Minibinder designs against a Sulfobacillus TadG-like domain

The target is a Flp pilus-assembly TadG-like N-terminal domain-containing protein from Sulfobacillus, possibly just one domain of it. The site spans a pair of helices and the exposed edge of a neighbouring sheet. All structures and outcomes here are model predictions, and experiments might show something different.

Target sequence: MFSAIFLIFNAVTLYERVQSDRNRVTQALTLALQAATAQGAIAAGRQVTWDAPVAQTAAVQAVDAFLPVQLAALAAHGAQYSPTTAAPPDWTGLVTLGSFQTSNTGGTASLFGQSQSVPGPFVAATVSIPVTERFLGVPLSFTLEVGRVMQVYGYNGQQFTEYP

Starting binder, 78 residues: LRRFLKLALQGPADPPLKDGYVYQRPQAFVNPNAPEPEQEAERRQPPRVVRFTPEEFPEFARESREELEELLAERAAA

Co-folded model of the target and the binder:
Amino acid sequence: MFSAIFLIFNAVTLYERVQSDRNRVTQALTLALQAATAQGAIAAGRQVTWDAPVAQTAAVQAVDAFLPVQLAALAAHGAQYSPTTAAPPDWTGLVTLGSFQTSNTGGTASLFGQSQSVPGPFVAATVSIPVTERFLGVPLSFTLEVGRVMQVYGYNGQQFTEYP
Amino acid sequence: LRRFLKLALQGPADPPLKDGYVYQRPQAFVNPNAPEPEQEAERRQPPRVVRFTPEEFPEFARESREELEELLAERAAA
């Protein structure tokens, strides 16, 4: 019933779909954090600070803008989204922006229940998507989840500096 | 859209720092609960740094907000 060629084709197809979803999510998360950090660059006169709700709102809006999703609910540190009809059919659940956090001074970013030291001001978050793929007709369900930290710093490399 | 959000990364992962510039340094936070092959893939991705002059970053910030609002308006109209 299955030839070696058919098996290899199914494996390659599965791999390519998962990587495509992962790349799309990673790009959207990077864009969302970039949008969030841009809000902080405006907030303080000659000093740059982040107002966490403002930065979070920008990230929430960016995910809506850059993924085929519609905002469904806000949460304390993120949001949930429903896939639209333009979304890939393997997206079988709510997309989640989570663990949104900012630091004006650096320190510890906490994602996935783990901690990472960041030597300067940052914004960080995760995006997760429940997916269902098929391999040889068998449904495989799992959650695709990525995390990113966006550090922003000025000259001499350690901190935000004054803007004009 | 490309000038709205600067995703083009410059040079090496950690370029020489220059006084008066602003840097955005995205980096992966590896998910410890993911399968090991995914964790290793994330570890191999170097940070990509975007660099702005002091004049460019405020303009980028303003353009970023405007472009985001425009994209959401287009999405809502469709």
């Amino acid at each position: 019933m299955f030839s070696a060629i058919f098996l290899i084709f199914n494996a390659v197809t599965l791999y390519e779909r998962v990587q495509s979803d992962r790349n799309r999510v990673t790009q959207a998360l990077t864009l969302a954090l970039q949008a969030a950090t841009a809000q902080g660059a405006i907030a303080a006169g000659r000093q740059v600070t982040w107002d966490a709700p403002v930065a979070q709102t920008a990230a929430v809006q960016a995910v809506d803008a850059f993924l085929p999703v519609q905002l469904a609910a806000l949460a304390a540190h993120g949001a949930q989204y429903s896939p639209t009809t333009a979304a890939p059919p393997d997206w079988t659940g709510l997309v989640t922006l989570g663990s949104f956090q900012t630091s004006n001074t650096g320190g510890t970013a906490s994602l996935f229940g783990q901690s990472q030291s960041v030597p300067g001001p940052f914004v960080a978050a995760t995006v997760s998507i429940p997916v269902t793929e098929r391999f040889l007709g068998v449904p495989l369900s799992f959650t695709l989840e990525v995390g990113r930290v966006m550090q922003v710093y000025g000259y001499n490399g350690q901190q935000f500096t004054e803007y004009p | 859209l490309r000038r709205f959000l600067k995703l083009a990364l410059q040079g090496p992962a950690d370029p020489p720092l220059k006084d008066g510039y602003v840097y955005q340094r995205p980096q992966a936070f590896v998910n410890p609960n993911a399968p090991e092959p995914e964790q290793e893939a994330e570890r191999r991705q170097p940070p990509r740094v975007v660099r702005f002059t002091p004049e460019e970053f405020p303009e980028f910030a303003r353009e970023s907000r405007e472009e985001l609002e425009e994209l959401l308006a287009e999405r809502a109209a469709a």

Every replacement is made in the binder. Each design is built on and compared with the template, the best design so far.

The short version for arginine 62 to isoleucine: likely much worse binding. Arg62, in the binder's third helix, only grazes the target's Ile42, yet the variant cannot be placed reliably. So faint a contact does not explain the loss, and the starting binder remains the template.

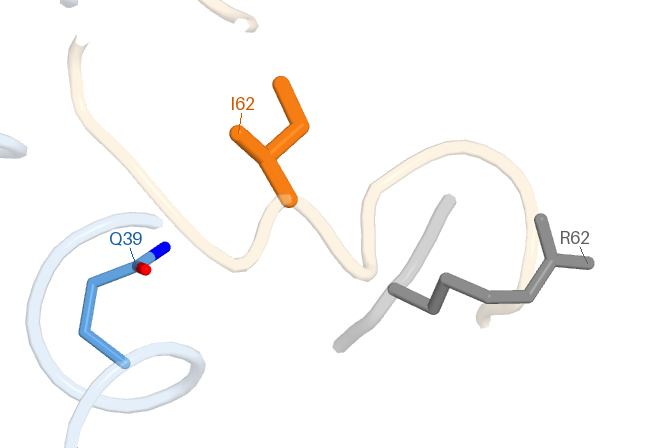
Arginine 62 to isoleucine on the template's pose near target Gln39, with the old side chain gray, the new one orange and target residues blue. Here and below, any dashes link polar atoms that lie close in one sampled model; the description keeps to bonds found in a majority of the models.

For the leucine 17 to alanine variant, predicted affinity declines sharply. Leu17 reaches from a binder loop to lie against the target's Tyr153. Alanine's methyl group is probably too small to cover that ring, and no convincing complex emerges.

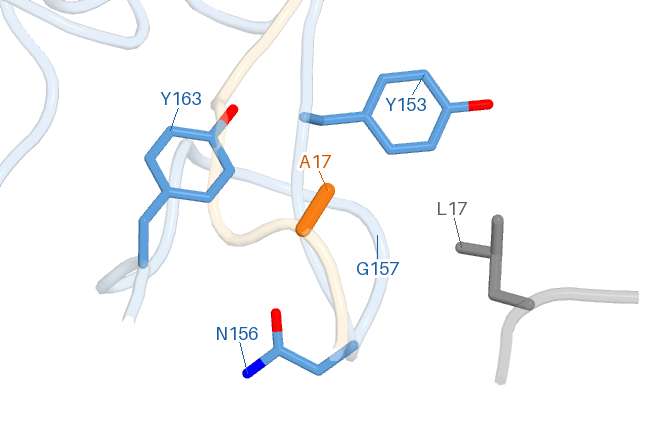
Leucine 17 to alanine on the template's pose, with target Tyr153, Asn156, Gly157 and Tyr163.

One would expect a design combining tyrosine 21 to serine, glutamine 24 to tryptophan and asparagine 31 to alanine to bind far more weakly than the template. In the binder's first strand, Tyr21 pairs its backbone with target Tyr155, while Gln24 hydrogen-bonds to target Gln34 and Thr37 and touches Met150. The loop residue Asn31 rests on target Phe112. The variant has no dependable pose. Tryptophan may crowd the space between the target's helix and sheet, but any of the replacements could be responsible.

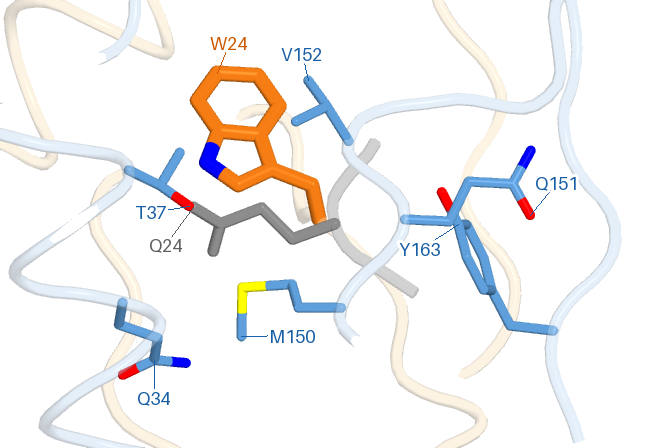
Glutamine 24 to tryptophan, with target Gln34, Thr37 and Met150.

Phenylalanine 57 to arginine is predicted to be strongly unfavorable for binding. Phe57, in the third helix, sits against the target's Ala41. Arginine puts a charge where a nonpolar ring meets a nonpolar surface, a plausible reason why the binder no longer finds a clear position.

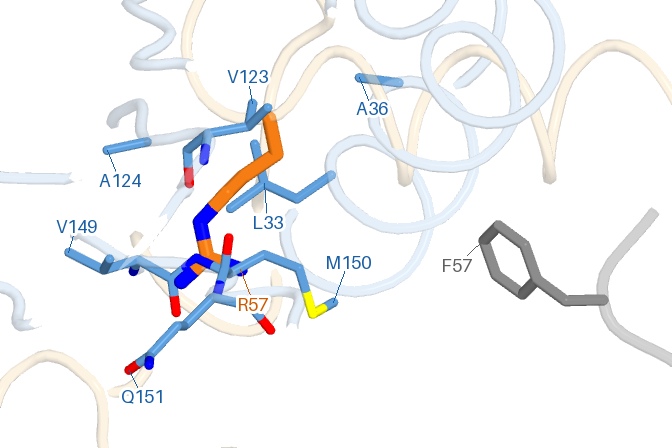
Phenylalanine 57 to arginine on the template's pose, with target Leu33, Ala36, Val149 and Met150.

Proline 15 to aspartate likely means much worse binding. Pro15 lies in a loop with no lasting target contact, so the contacts cannot say why the pose becomes uncertain. Proline restricts the backbone and may help shape the loop leading into the first strand.

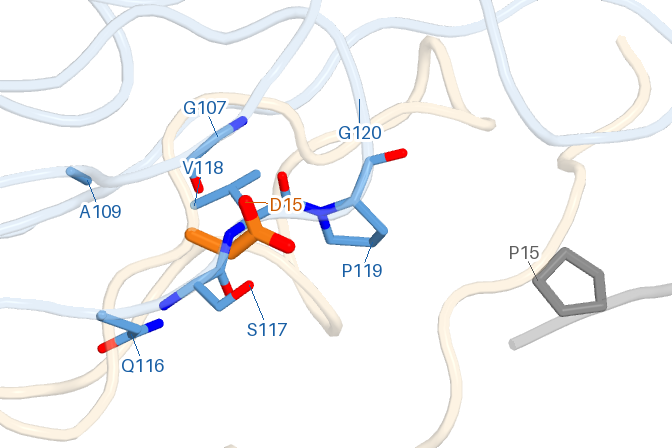
Proline 15 to aspartate on the template's pose, with target Gln116, Ser117, Val118 and Pro119.

With aspartate 14 to glutamate, glutamine 24 to methionine and proline 26 to glutamate, predicted affinity improves. Loop position 14 has no steady contact either way. Met24 gives up glutamine's hydrogen bonds but fits against target Gln34, Thr37 and Met150, as suits a flexible, nonpolar chain. Further along the strand, Glu26 keeps proline's packing against target Thr30 and Met150, adding a hydrogen bond to Thr30 and a salt bridge to Arg148.

Elsewhere, binder Phe57 moves from target Ala41 to Thr37, and binder Arg48 comes close to the like-charged target Arg148. The new strand contacts offer a reasonable explanation for the gain, though no single replacement can take credit. This design becomes the template.

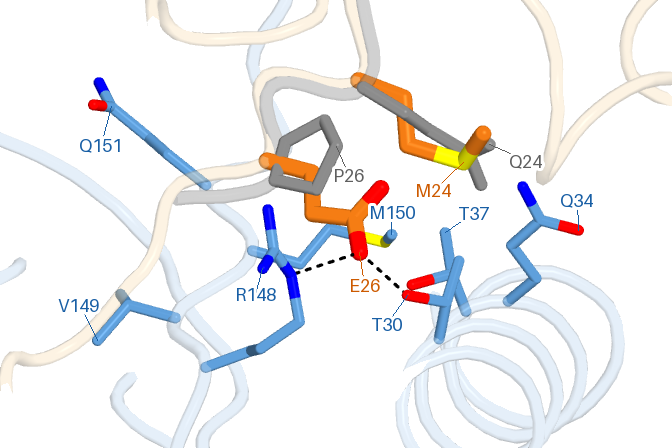
Glutamine 24 to methionine and proline 26 to glutamate, with target Thr30, Gln34, Thr37, Arg148 and Met150.

The arginine 65 to glutamate variant is expected to bind more weakly. Arg65, in the third helix, brushes the target's Gln39, whereas Glu65 brushes Thr57 in a shifted pose. Binder Glu42 gains a salt bridge to target Arg22, but binder Tyr21 loses its backbone pairing with Tyr155, and Met24 leaves target Gln34. The charge reversal may act by unsettling the wider interface.

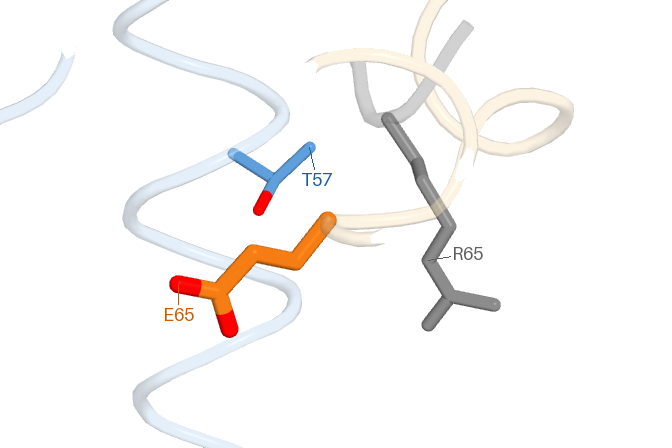
Arginine 65 to glutamate near target Thr57, with the old binder laid onto the new pose.

Together, leucine 1 to alanine, glutamate 42 to aspartate and phenylalanine 60 to glutamine have an unfavorable predicted effect. The binder's Leu1 loses its hold on target Phe66, and position 60, in the third helix, no longer covers target Gln34 and Ala38. Asp42, in the second helix, forms a salt bridge with target Arg22, which Glu42 only skims. The pose shifts, again breaking the backbone pairing with target Tyr155. The lost hydrophobic packing may outweigh the new charge pair.

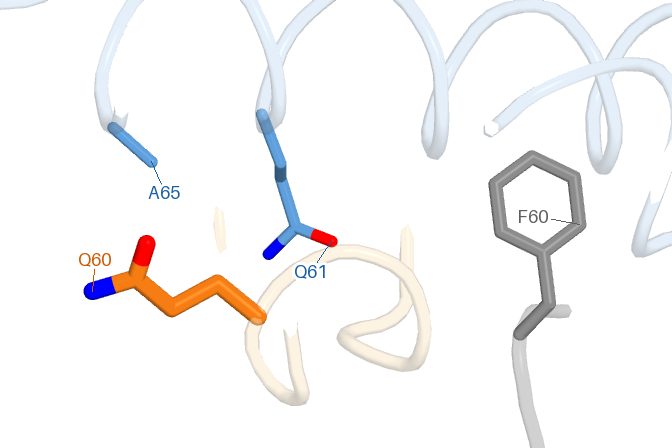
Phenylalanine 60 to glutamine near target Gln61 and Ala65, with the old binder laid onto the new pose.

The short version for tyrosine 21 to leucine, methionine 24 to leucine and arginine 25 to tyrosine: likely far worse binding. All lie in the first strand, where positions 21 and 25 pair with the backbone of target Tyr155 and Gln151, and Met24 nestles against Gln34, Thr37 and Met150. No trustworthy pose remains. Side chains can affect how a strand lies even when its backbone does the bonding, and branched leucine may fit less well than methionine, but these effects cannot be separated.

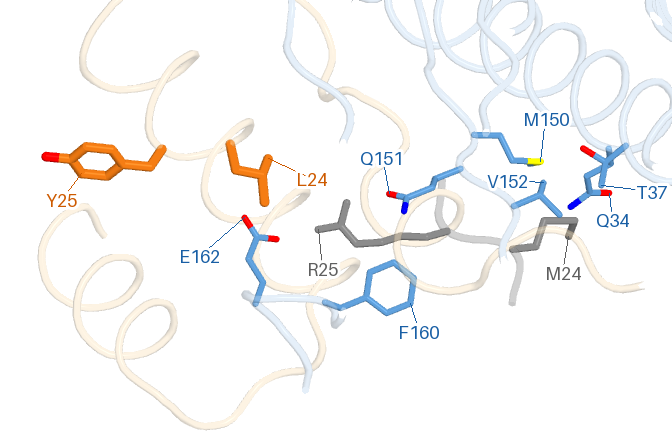
Methionine 24 to leucine and arginine 25 to tyrosine on the template's pose, with target Gln34, Thr37, Met150 and Gln151.

For lysine 18 to leucine, valine 30 to tryptophan and leucine 72 to glutamate, computed affinity falls steeply. The loop residues Lys18 and Val30 make only glancing contact with target Tyr155 and Phe112, respectively. Leu72, in the third helix, lies against target Gln61, Asp64 and Ala65. The variant's placement is unresolved. Glutamate beside Asp64 could be repelled, although the loop replacements may also contribute.

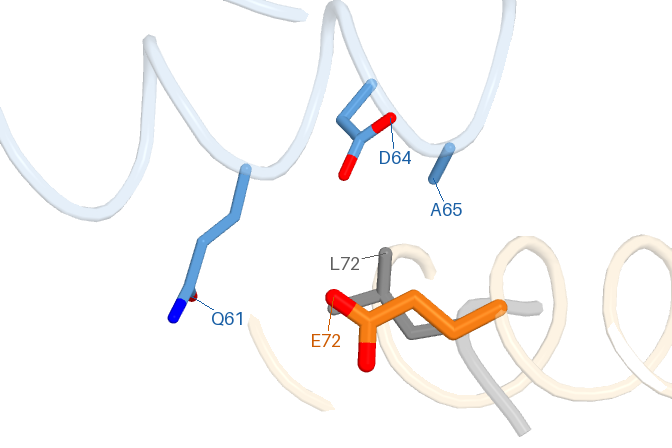
Leucine 72 to glutamate on the template's pose, with target Gln61, Asp64 and Ala65.

One would expect valine 22 to isoleucine, glutamate 38 to aspartate and phenylalanine 57 to asparagine, combined, to weaken binding greatly. Val22, in the first strand, lightly touches target Val152, Tyr153 and Gly154. Glu38, in the second helix, forms a salt bridge with target Arg22, and Phe57 rests on target Thr37. No reliable complex is found. Aspartate has less reach than glutamate, and asparagine, like arginine earlier, removes the ring at 57; either could matter.

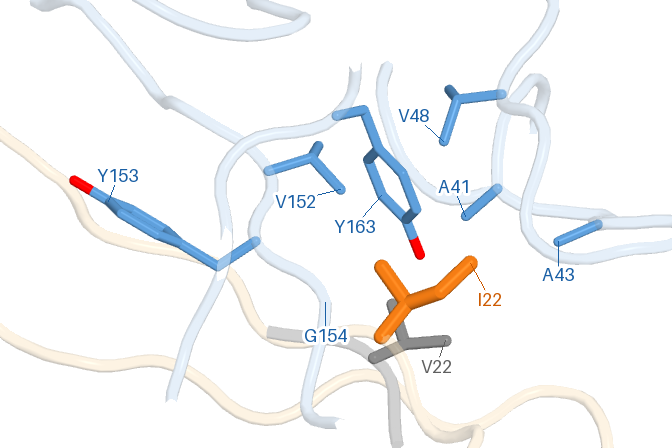
Valine 22 to isoleucine, with target Val152, Tyr153 and Gly154.

Proline 47 to tyrosine is predicted to be about neutral for binding. Neither residue makes steady contact from this loop position. Binder Arg25 picks up target Tyr163, Phe57 picks up Ala41 and Ala43, and Arg48 leaves target Arg148, all without evident benefit. The template stays.

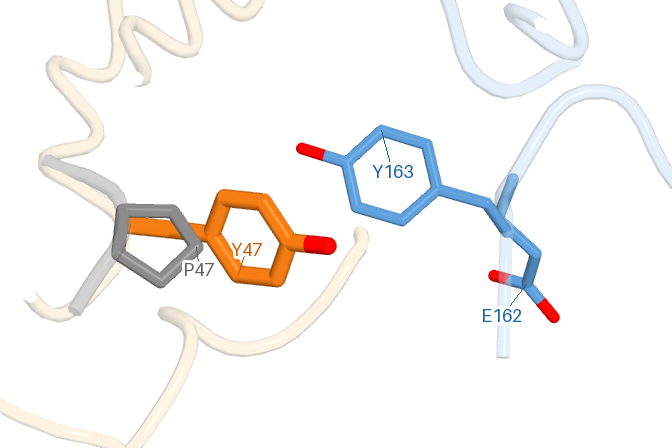
Proline 47 to tyrosine, with target Glu162 and Tyr163.

Arginine 48 to tyrosine likely brings no real change. Arg48, in the binder's second strand, sits near the target's Arg148. Tyrosine removes that meeting of positive charges but finds no lasting contact itself. The repulsion apparently costs little, and the replacement is not kept.

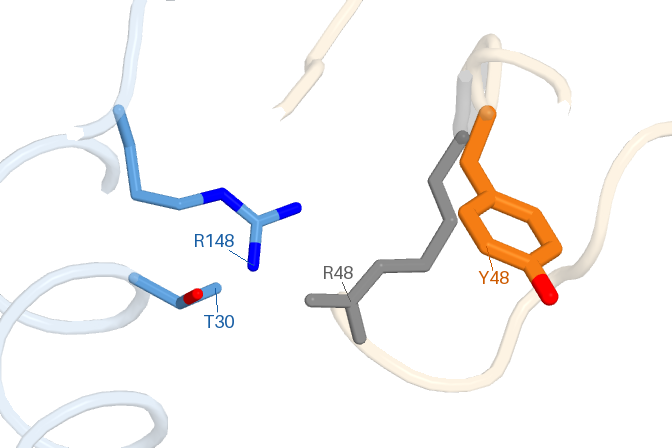
Arginine 48 to tyrosine, with target Thr30 and Arg148.

For the lysine 18 to glutamate variant, predicted affinity improves. Both side chains just brush the target's Tyr155 from the loop, so direct contact does not explain the gain. Elsewhere, binder Phe57 gains packing against target Ile42 and Val48, a good hydrophobic match that may contribute. Binder Arg48 also parts from target Arg148, though the previous two designs lose that repulsion without benefit. This design becomes the template.

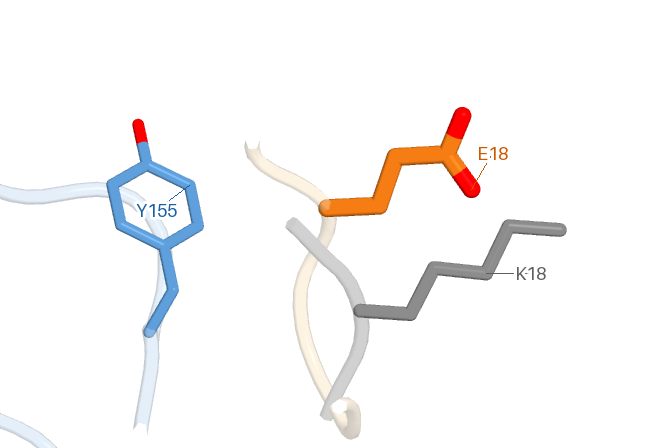
Lysine 18 to glutamate, with target Tyr155.

A design with methionine 24 to alanine, glutamate 26 to alanine and asparagine 31 to aspartate would be expected to bind far more weakly. Ala24 loses the packing against target Gln34, Thr37 and Met150, only skimming Gln151 and Val152. Ala26 still touches target Met150 but loses the hydrogen bond to Thr30 and the salt bridge to Arg148. Asp31 stays on target Phe112, but exchanges a hydrogen bond to the backbone of Glu145 for a like-charge encounter with that residue. Each change is a plausible cost, and their shares are unknown.

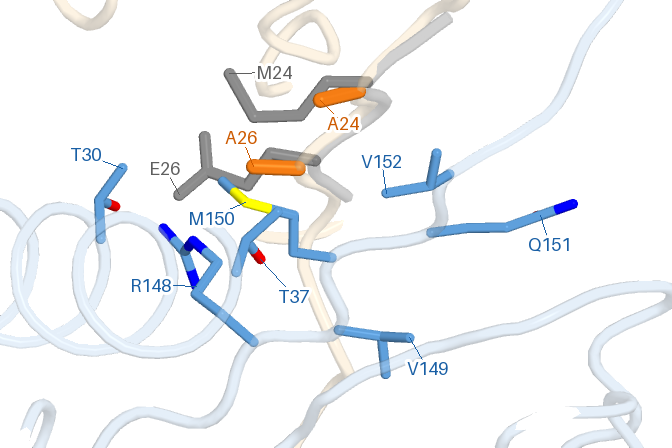
Methionine 24 and glutamate 26 to alanine, with target Thr30, Thr37, Arg148 and Met150.

Valine 22 to isoleucine, now alone, has a roughly neutral predicted effect. Val22 grazes target Arg46, Val152 and Tyr153, while the larger Ile22 reaches Ala43. Both are beta-branched and suit a strand. This tolerance suggests that the earlier combined loss owes more to positions 38 or 57, although the template has since changed. Valine is retained.

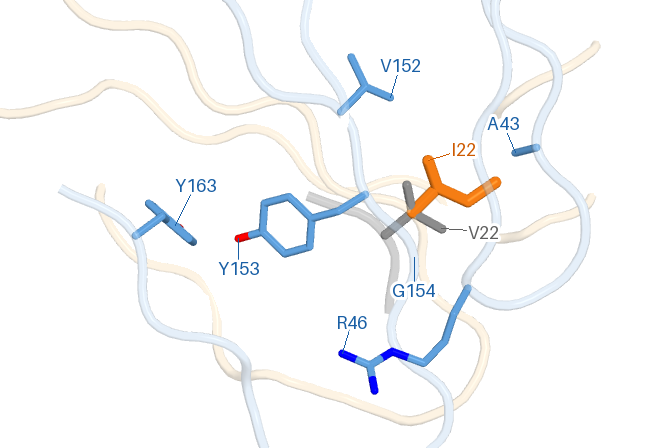
Valine 22 to isoleucine, with target Ala43, Arg46, Val152 and Tyr153.

The short version for glutamine 45 to tyrosine: likely little change in binding. The loop residue Gln45 hydrogen-bonds to the target's Arg148, and Tyr45 lies against it instead, as aromatic rings often do with arginine. Binder Asp19 gains a salt bridge to target Arg46, while binder Glu38 loses its bridge to Arg22 and Phe57 leaves Ile42. These changes appear to cancel, and the template stands.

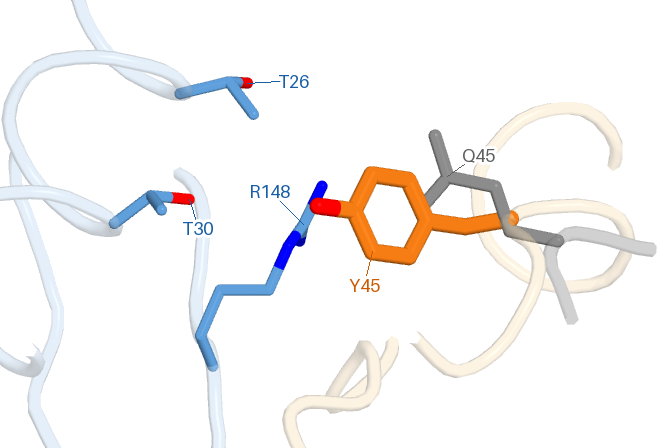
Glutamine 45 to tyrosine, with target Thr26, Thr30 and Arg148.

The best design carries aspartate 14 to glutamate, lysine 18 to glutamate, glutamine 24 to methionine and proline 26 to glutamate. It is predicted to bind far better than the starting binder, with a confidently modelled interface.

Final binder: LRRFLKLALQGPAEPPLEDGYVYMREQAFVNPNAPEPEQEAERRQPPRVVRFTPEEFPEFARESREELEELLAERAAA

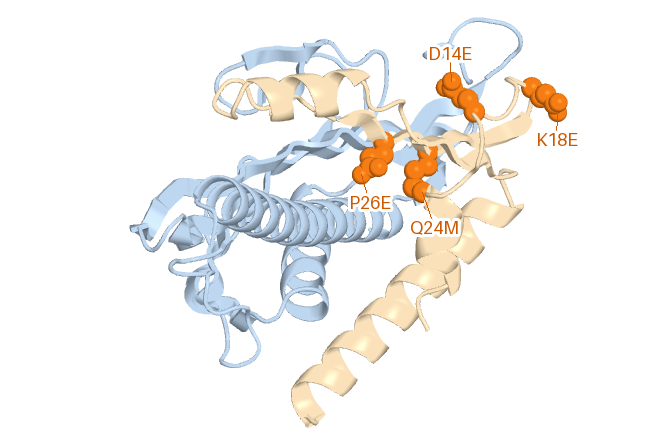
The final complex, with the target pale blue, the binder pale orange and side chains that differ from the start as orange spheres.

The predictions favor a binder that extends the target's sheet, pairing backbones at target Val149, Gln151, Tyr153 and Tyr155. On that strand they favor a flexible, nonpolar methionine at 24 against target Thr37 and Met150, together with glutamate at 26 reaching Thr30 and Arg148. Just beyond, binder Phe29 sits among target Leu111, Phe112 and Val149 and bonds to the backbone of Gly147. It looks central, though it is never varied.

Around this core, the predictions favor leucine at 17 against the target's aromatic residues, glutamate over lysine at 18, and phenylalanine at 57 against target Ile42 and Val48. Binder Phe60, Leu68 and Leu72 supply hydrophobic cover for the target's helices, while Glu38 and Glu42 meet the target's Arg22 and Arg148. Positions 22, 45, 47 and 48 tolerate the replacements tried without gaining from them.

The predictions argue against shrinking Leu17, putting a charge at 57, or casually replacing Pro15, Arg62 and Arg65, which matter despite little direct contact in the templates tested. On the weaker evidence of combined replacements, they also disfavor stripping the side chains at 24 and 26, replacing Tyr21, or placing acidic residues beside the target's Asp64 and Glu145.